# Binding the strand edge and helix of a YqgF/RNase H-like domain

An exposed strand edge offers backbone groups that need precisely placed hydrogen-bond partners, while a helix face of alanine and leucine offers a surface to be shielded from water. This site, on a bacterial YqgF/RNase H-like domain-containing protein, presented both side by side, with charged residues around them. A 78-residue minibinder had to accommodate all of this at once.

Target sequence: MNTVPVVLAVDPGSDKIGWAVVGYDLRTYEQGIAFVSEFHRVVRRIIAERRPEVMVMGAGTAGALVLRVLADLQIDLPVRIGDEVGSTAEARRRYFADHPPTGLWRLVPLGLQIPPRPVDDYAAVIIGERYIRTNGLAMAGT

Starting binder: QNLGEGEIHGIFKVTDNIYLVLYLENGRHVREYIPKSKLEELKGHKVYEEFDEDVLQKMPVPEKDKKEIIEFFKAFDQ

A model of the two together, with the target as the first chain:
Amino acid sequence: MNTVPVVLAVDPGSDKIGWAVVGYDLRTYEQGIAFVSEFHRVVRRIIAERRPEVMVMGAGTAGALVLRVLADLQIDLPVRIGDEVGSTAEARRRYFADHPPTGLWRLVPLGLQIPPRPVDDYAAVIIGERYIRTNGLAMAGT
Amino acid sequence: QNLGEGEIHGIFKVTDNIYLVLYLENGRHVREYIPKSKLEELKGHKVYEEFDEDVLQKMPVPEKDKKEIIEFFKAFDQ
Repeated sequence: MNTVPVVLAVDPGSDKIGWAVVGYDLRTYEQGIAFVSEFHRVVRRIIAERRPEVMVMGAGTAGALVLRVLADLQIDLPVRIGDEVGSTAEARRRYFADHPPTGLWRLVPLGLQIPPRPVDDYAAVIIGERYIRTNGLAMAGT
Repeated sequence: QNLGEGEIHGIFKVTDNIYLVLYLENGRHVREYIPKSKLEELKGHKVYEEFDEDVLQKMPVPEKDKKEIIEFFKAFDQ
């Protein structure tokens, strides 16, 4: 059990949803990507295992799909709209910080490389961190 | 969270189970979707059971937020 409060951050898309469990200590406890059709399983598991205080998601219209999942499952989890400005570019940088190029790719400037997979989970991490930084000052963060 | 701490500008029904609350918290405009179970904490505030763009336009909410909310309701009704 984590002893630090967490949020469930969401970067909604029409096909895939990035998600992350981010603590008020600014640590990421879990992150992933789910197809929209499977997101209900992720939400149920995260609520049961992590007990997030709130969901924080981007402002885009794909968020309607997320809200429909919550409504269909009758989940009592508030949702706040978070800041996603520039989150995709920052997510790409975070991906390469975690997954430095190897082999011959080490010879190629990072600006010329693209992640070999979607990074929607890293975008969700950034959304969660921004929410906590904005709201954590009132909560006596670390 | 301090849902009732700041001034509530408006409450819109989204589904039978989810309501959009627009309020000011610590000088910041907040857009929050709450479950119906939390709506009881907001007794005495008008709840708009049908989204009305003209009602939203009169609220003291940032223009960017108004645009996003309108687009959200259009997408949600699909």

All structures and outcomes here were computed, and the verdicts on binding describe predicted interface quality without experimental support.

In the starting model, binder R31 and Y33, on the third strand, paired their backbones with target I81 and V79. Binder E25 and E32 formed salt bridges with target R80, while binder I18, F72 and F76 covered the target helix from A64 to A71. Each step made one mutation in the best design so far.

## The helix face and the paired strand

As a variant of the starting design, F76->Y was predicted to bind equally well. In the binder's third helix, either ring lay against target A64 and R68, and the backbone hydrogen bond to R68 persisted. The added hydroxyl found no evident partner, and phenylalanine stayed.

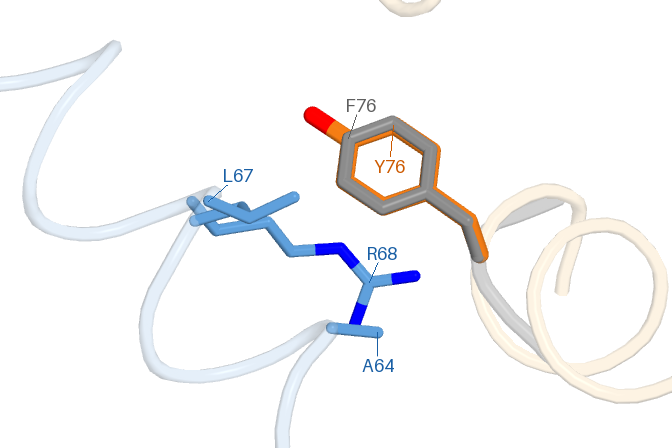
F76->Y beside target A64, L67 and R68, with the old side chain gray, the new one orange and target residues blue. The close-ups each come from a single predicted structure, whose polar contacts are dashed; only those that persist from model to model count as bonds in the text.

For P35->V, the prediction was unfavorable. This third-strand proline had rested against target D76 and P78, whereas valine only grazed target I75 and D76. Binder S37 also lost its hydrogen bond to target D76, and binder K38 left target P78, suggesting that proline positioned the segment after it.

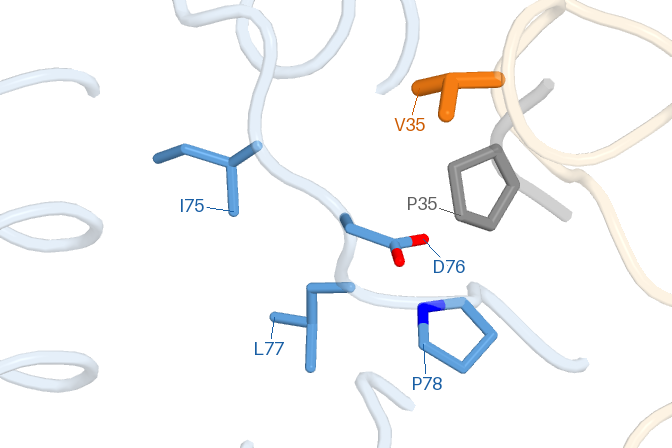
P35->V with target I75, D76, L77 and P78.

R31->M was evaluated next, and the computed call was neutral. Methionine kept both the backbone hydrogen bond and the packing with target I81. This part of the strand pairing apparently did not need arginine's charge.

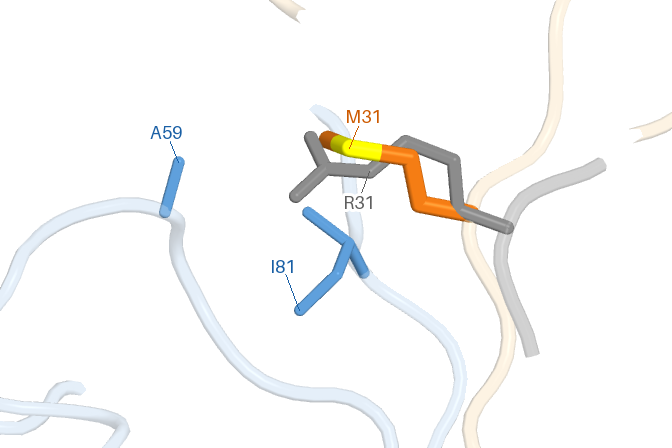
R31->M with target A59 and I81.

N26->D, in a binder loop, left predicted binding as it was. Asparagine had just brushed target A138, and aspartate made no lasting contact. Elsewhere, binder Q1 gained a hydrogen bond to target R80 without apparent benefit.

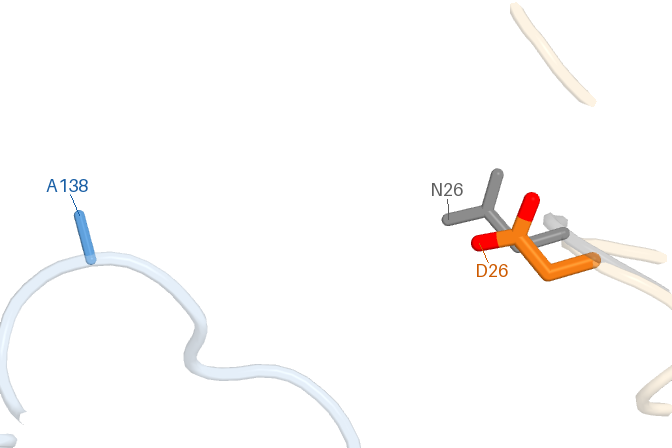
N26->D near target A138.

The P35->Y variant was a weaker binder in the model. Tyrosine reached target I75, D76 and L77 and hydrogen-bonded to the backbone of target L70, but gave up target P78. As with valine, binder S37 and K38 lost their contacts, so proline's compact, constrained ring probably mattered more than extra reach.

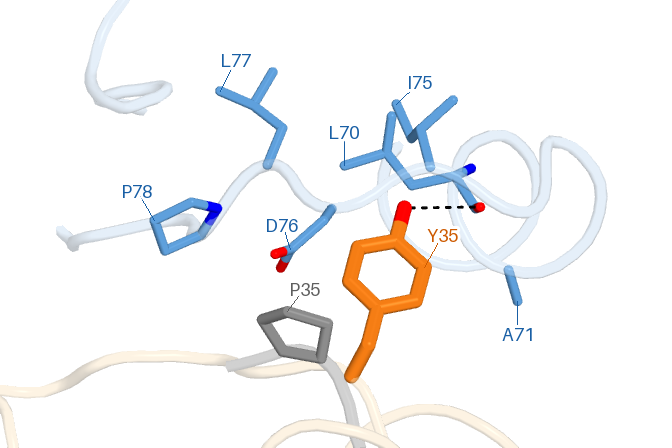
P35->Y among target L70, A71, I75, D76, L77 and P78.

Y33->I came out as unfavorable for predicted binding. Tyrosine had spanned target L67 on the helix and V79 and I81 on the strand. Isoleucine kept the backbone pairing but no longer reached I81, and the binder's P35-to-K38 stretch lost contacts with target D76 and P78. Hydrophobicity without the ring's length seemed insufficient.

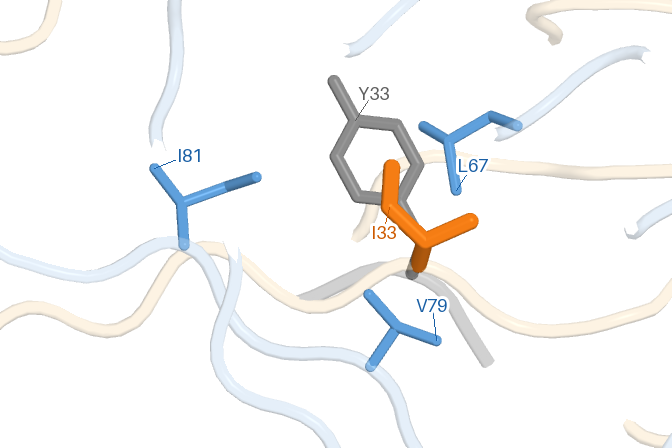
Y33->I against target L67, V79 and I81.

When F76->L was modelled, the call was unfavorable. Leucine only skimmed target A64 and R68, and the backbone hydrogen bond to R68 disappeared. Binder F72 picked up target G63, but that apparently could not replace a broad ring lying on the helix.

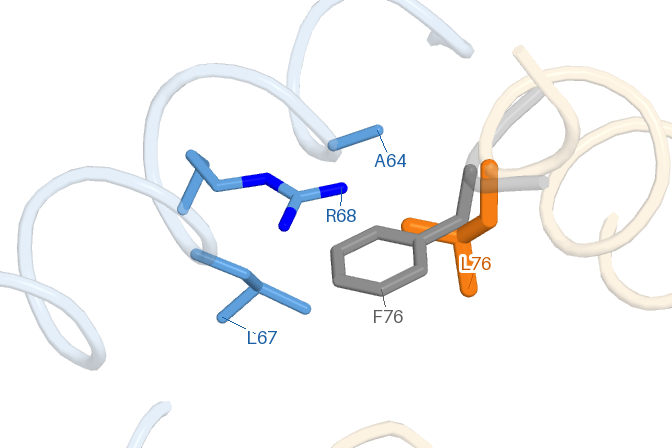
F76->L beside target A64, L67 and R68.

## The polar rim and the helix–strand junction

S37->Y, in the binder's first helix, weakened predicted binding. Serine's hydrogen bond to target D76 gave way to simple packing, and binder K38 lost target P78. A small hydroxyl donor plausibly suited that carboxylate better than a bulky ring.

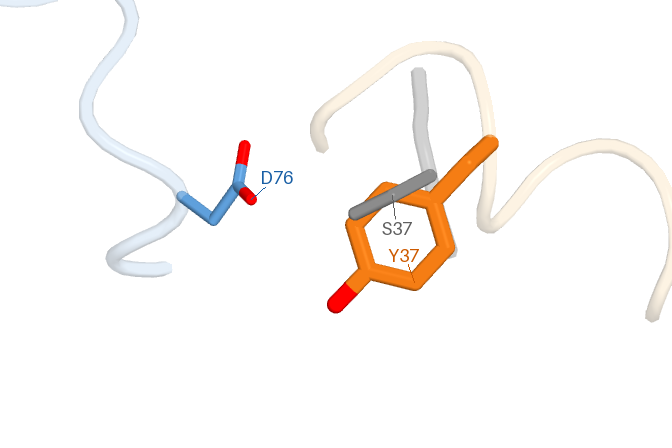
S37->Y next to target D76.

With D77->E, the design was expected to be an equally effective binder. Both acids, near the end of the third helix, made only glancing contact with target R68. The extra methylene produced no steady salt bridge.

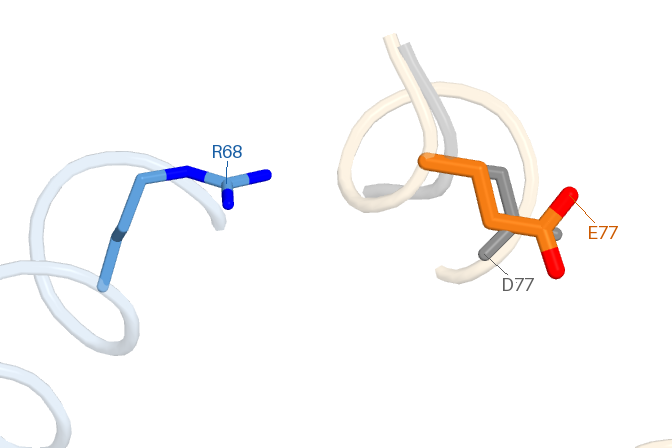
D77->E near target R68.

For Y33->S, the computed effect was strongly unfavorable. Serine retained the backbone hydrogen bond with target V79 and contact with target L67, but lost the packing against V79 and I81. Together with the isoleucine result, this suggested that strand pairing needed a large side chain filling the junction beside it.

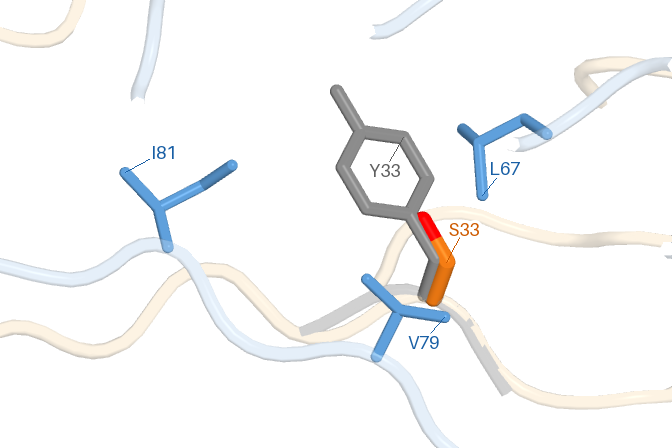
Y33->S against target L67, V79 and I81.

T15->S was assessed, and the predicted effect on binding was favorable. Either residue, on the first strand, made only marginal contact with target A71. The changes lay nearby: binder N17 now met A71 and hydrogen-bonded to its backbone, and binder I18 reached target L70. Removing a methyl may have let this turn settle against the helix. This became the best design so far, and S15 was carried forward.

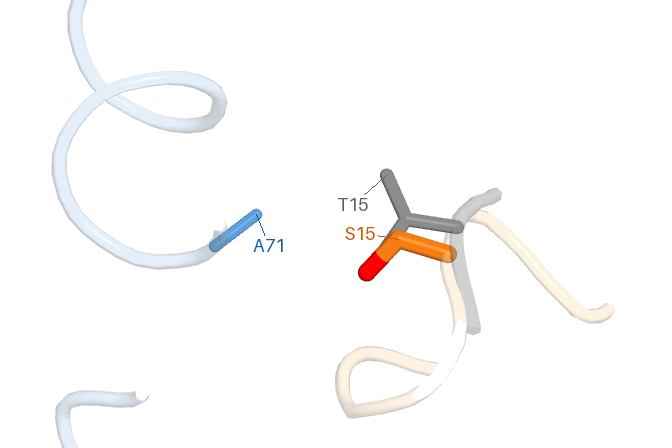
T15->S near target A71.

## Around target R80 and the periphery

Y23->E, on the binder's second strand, left modelled binding unchanged from the S15 design. Tyrosine's hydrogen bond to target R80 vanished, and glutamate found no steady partner despite its complementary charge. Binder N17 also lost its packing with target A71. Neither interaction appeared essential.

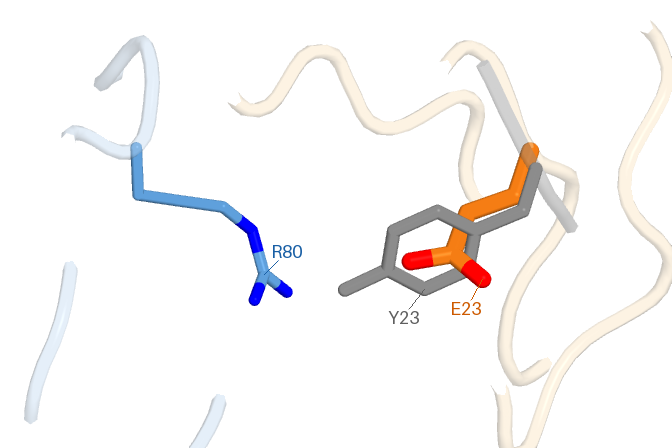
Y23->E near target R80.

Relative to the best design so far, E25->P was predicted to bind more weakly. The second strand lost its salt bridge to target R80, and binder R28 and V30 left target T134 and R80, although binder H29 gained contact with R80. The backbone bond between binder R31 and target I81 also broke. Proline both removes the charge and fits poorly within a sheet, and either could have been responsible.

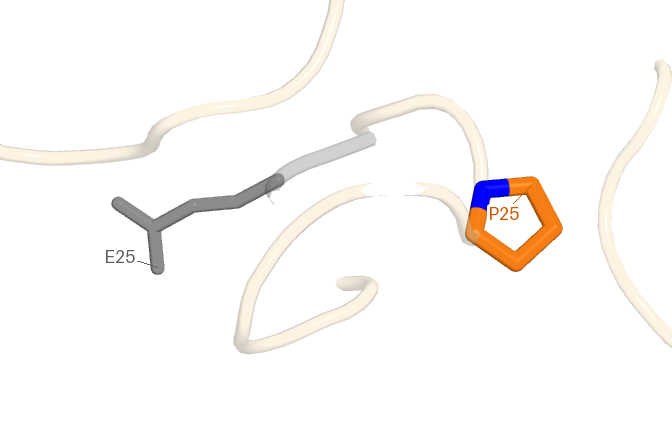
E25->P with the old binder laid onto the new pose and no target residue close enough to draw.

E71->N had no predicted effect on binding. From the third helix, glutamate and asparagine alike scarcely reached target T61, so the charge seemed to contribute little.

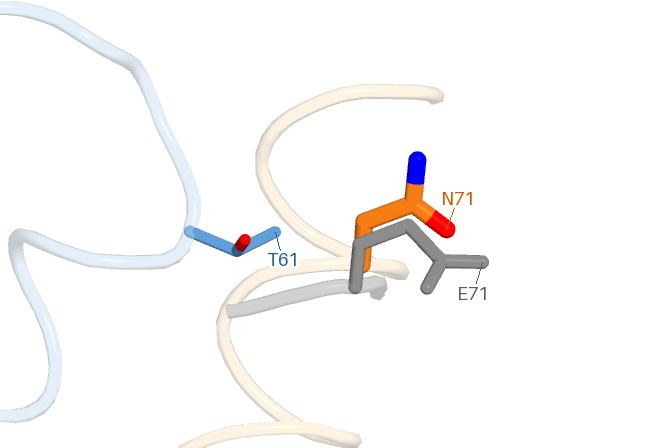
E71->N near target T61.

R28->K was evaluated, and the computed call was neutral. Arginine, on the third strand, had leaned against target T134, while lysine only brushed it. The positive charge remained, and the looser contact carried no evident cost.

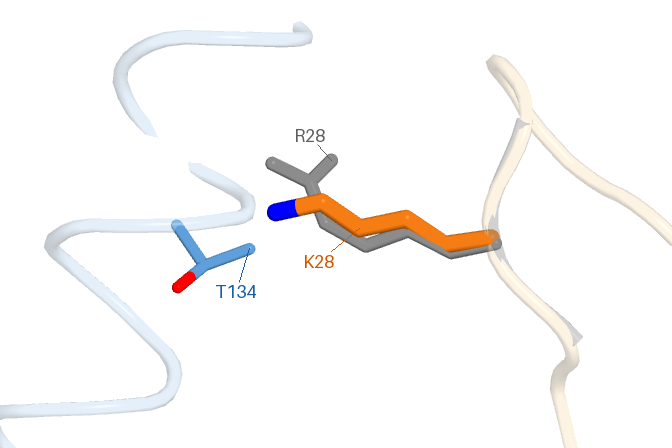
R28->K beside target T134.

G6->H, in a binder loop, strengthened predicted binding. Neither residue made steady contact with the target, and binder K38 lost its contact with target P78, so the contacts did not explain the gain. H6 joined S15 in the best design so far.

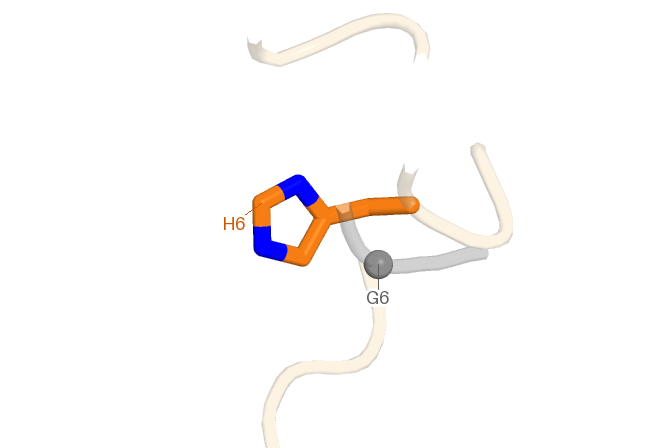
G6->H, with no target residue close enough to draw.

## The binder's third helix and third strand

On that background, F76->R gave a weaker binder in the model. Phenylalanine had covered target A64, L67 and R68 and made the backbone hydrogen bond to R68; arginine held none of these. Binder N17 and I18 also lost contacts around target L70 and A71, though binder E32 gained target P78. A flexible cation was probably ill suited to a nonpolar patch bordered by another arginine.

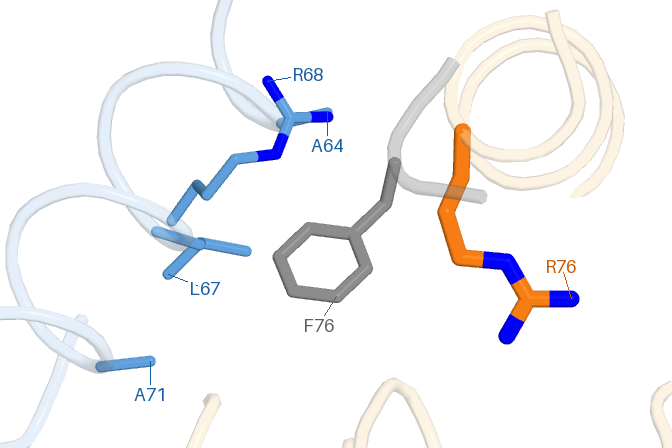
F76->R with target A64, L67, R68 and A71.

For E32->I, the prediction was unfavorable. Glutamate lay against target R80, by now without its original salt bridge. Isoleucine kept that contact and, along with binder K38, reached target P78, while binder R28 lost target T134. The added packing may not have repaid the loss of a negative charge beside the arginine.

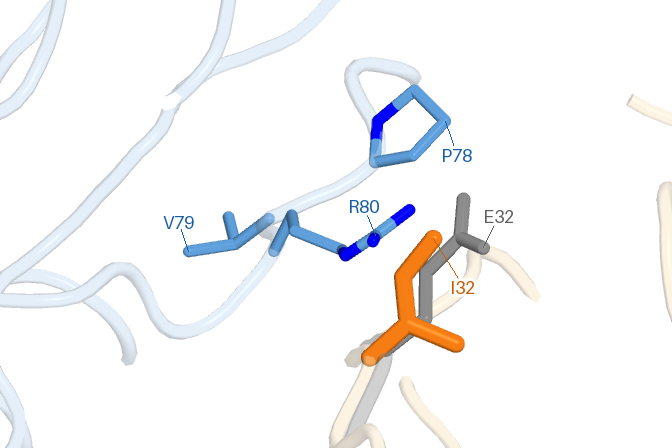
E32->I with target P78, V79 and R80.

E71->V was modelled, and the call was neutral. Valine sat against target T61, which glutamate had hardly reached. As with asparagine, changing this peripheral side chain made little difference, and glutamate stayed.

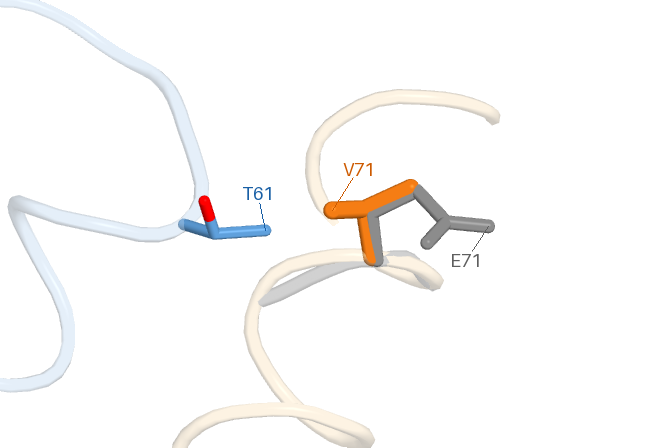
E71->V beside target T61.

## The whole interface

The best design overall was the starting binder with G6->H/T15->S. It ranked far above the start and had a confidently predicted interface, although neither mutated residue made substantial contact with the target.

Final binder: QNLGEHEIHGIFKVSDNIYLVLYLENGRHVREYIPKSKLEELKGHKVYEEFDEDVLQKMPVPEKDKKEIIEFFKAFDQ

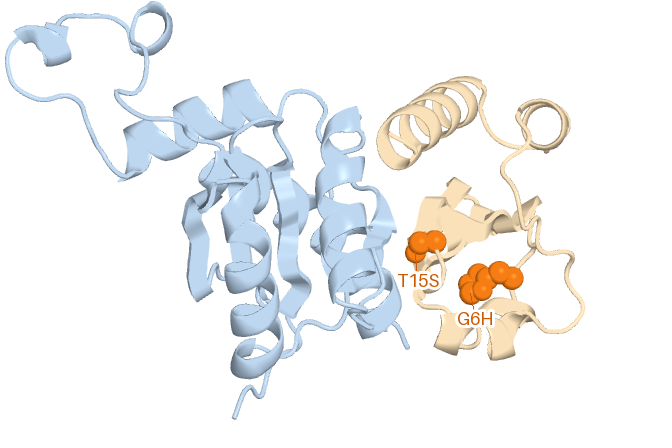
The final complex, with the target pale blue, the binder pale orange and the side chains from G6->H/T15->S as orange spheres.

The predictions favored a binder that paired its backbone at positions 31 and 33 with target I81 and V79, and covered the adjoining helix with aromatic rings. That meant tyrosine at binder position 33 and phenylalanine or tyrosine at 76, alongside binder I18 and F72, which were never varied. At the target's D76–P78 loop, they favored proline at binder position 35 and a small hydrogen-bonding serine at 37. Near target R80 they favored glutamates at binder positions 25 and 32, though each was compared with only one alternative. Serine at binder position 15 seemed to help through its neighbors, and histidine at 6 helped for no visible reason.

Binder positions 23, 26, 28, 31, 71 and 77 tolerated the substitutions tried. The changes to avoid, by these predictions, were smaller side chains at 33, leucine or arginine at 76, replacement of the proline at 35, bulk at 37, proline at 25 and a hydrophobic replacement for the acid at 32, even where the new residue made additional contacts.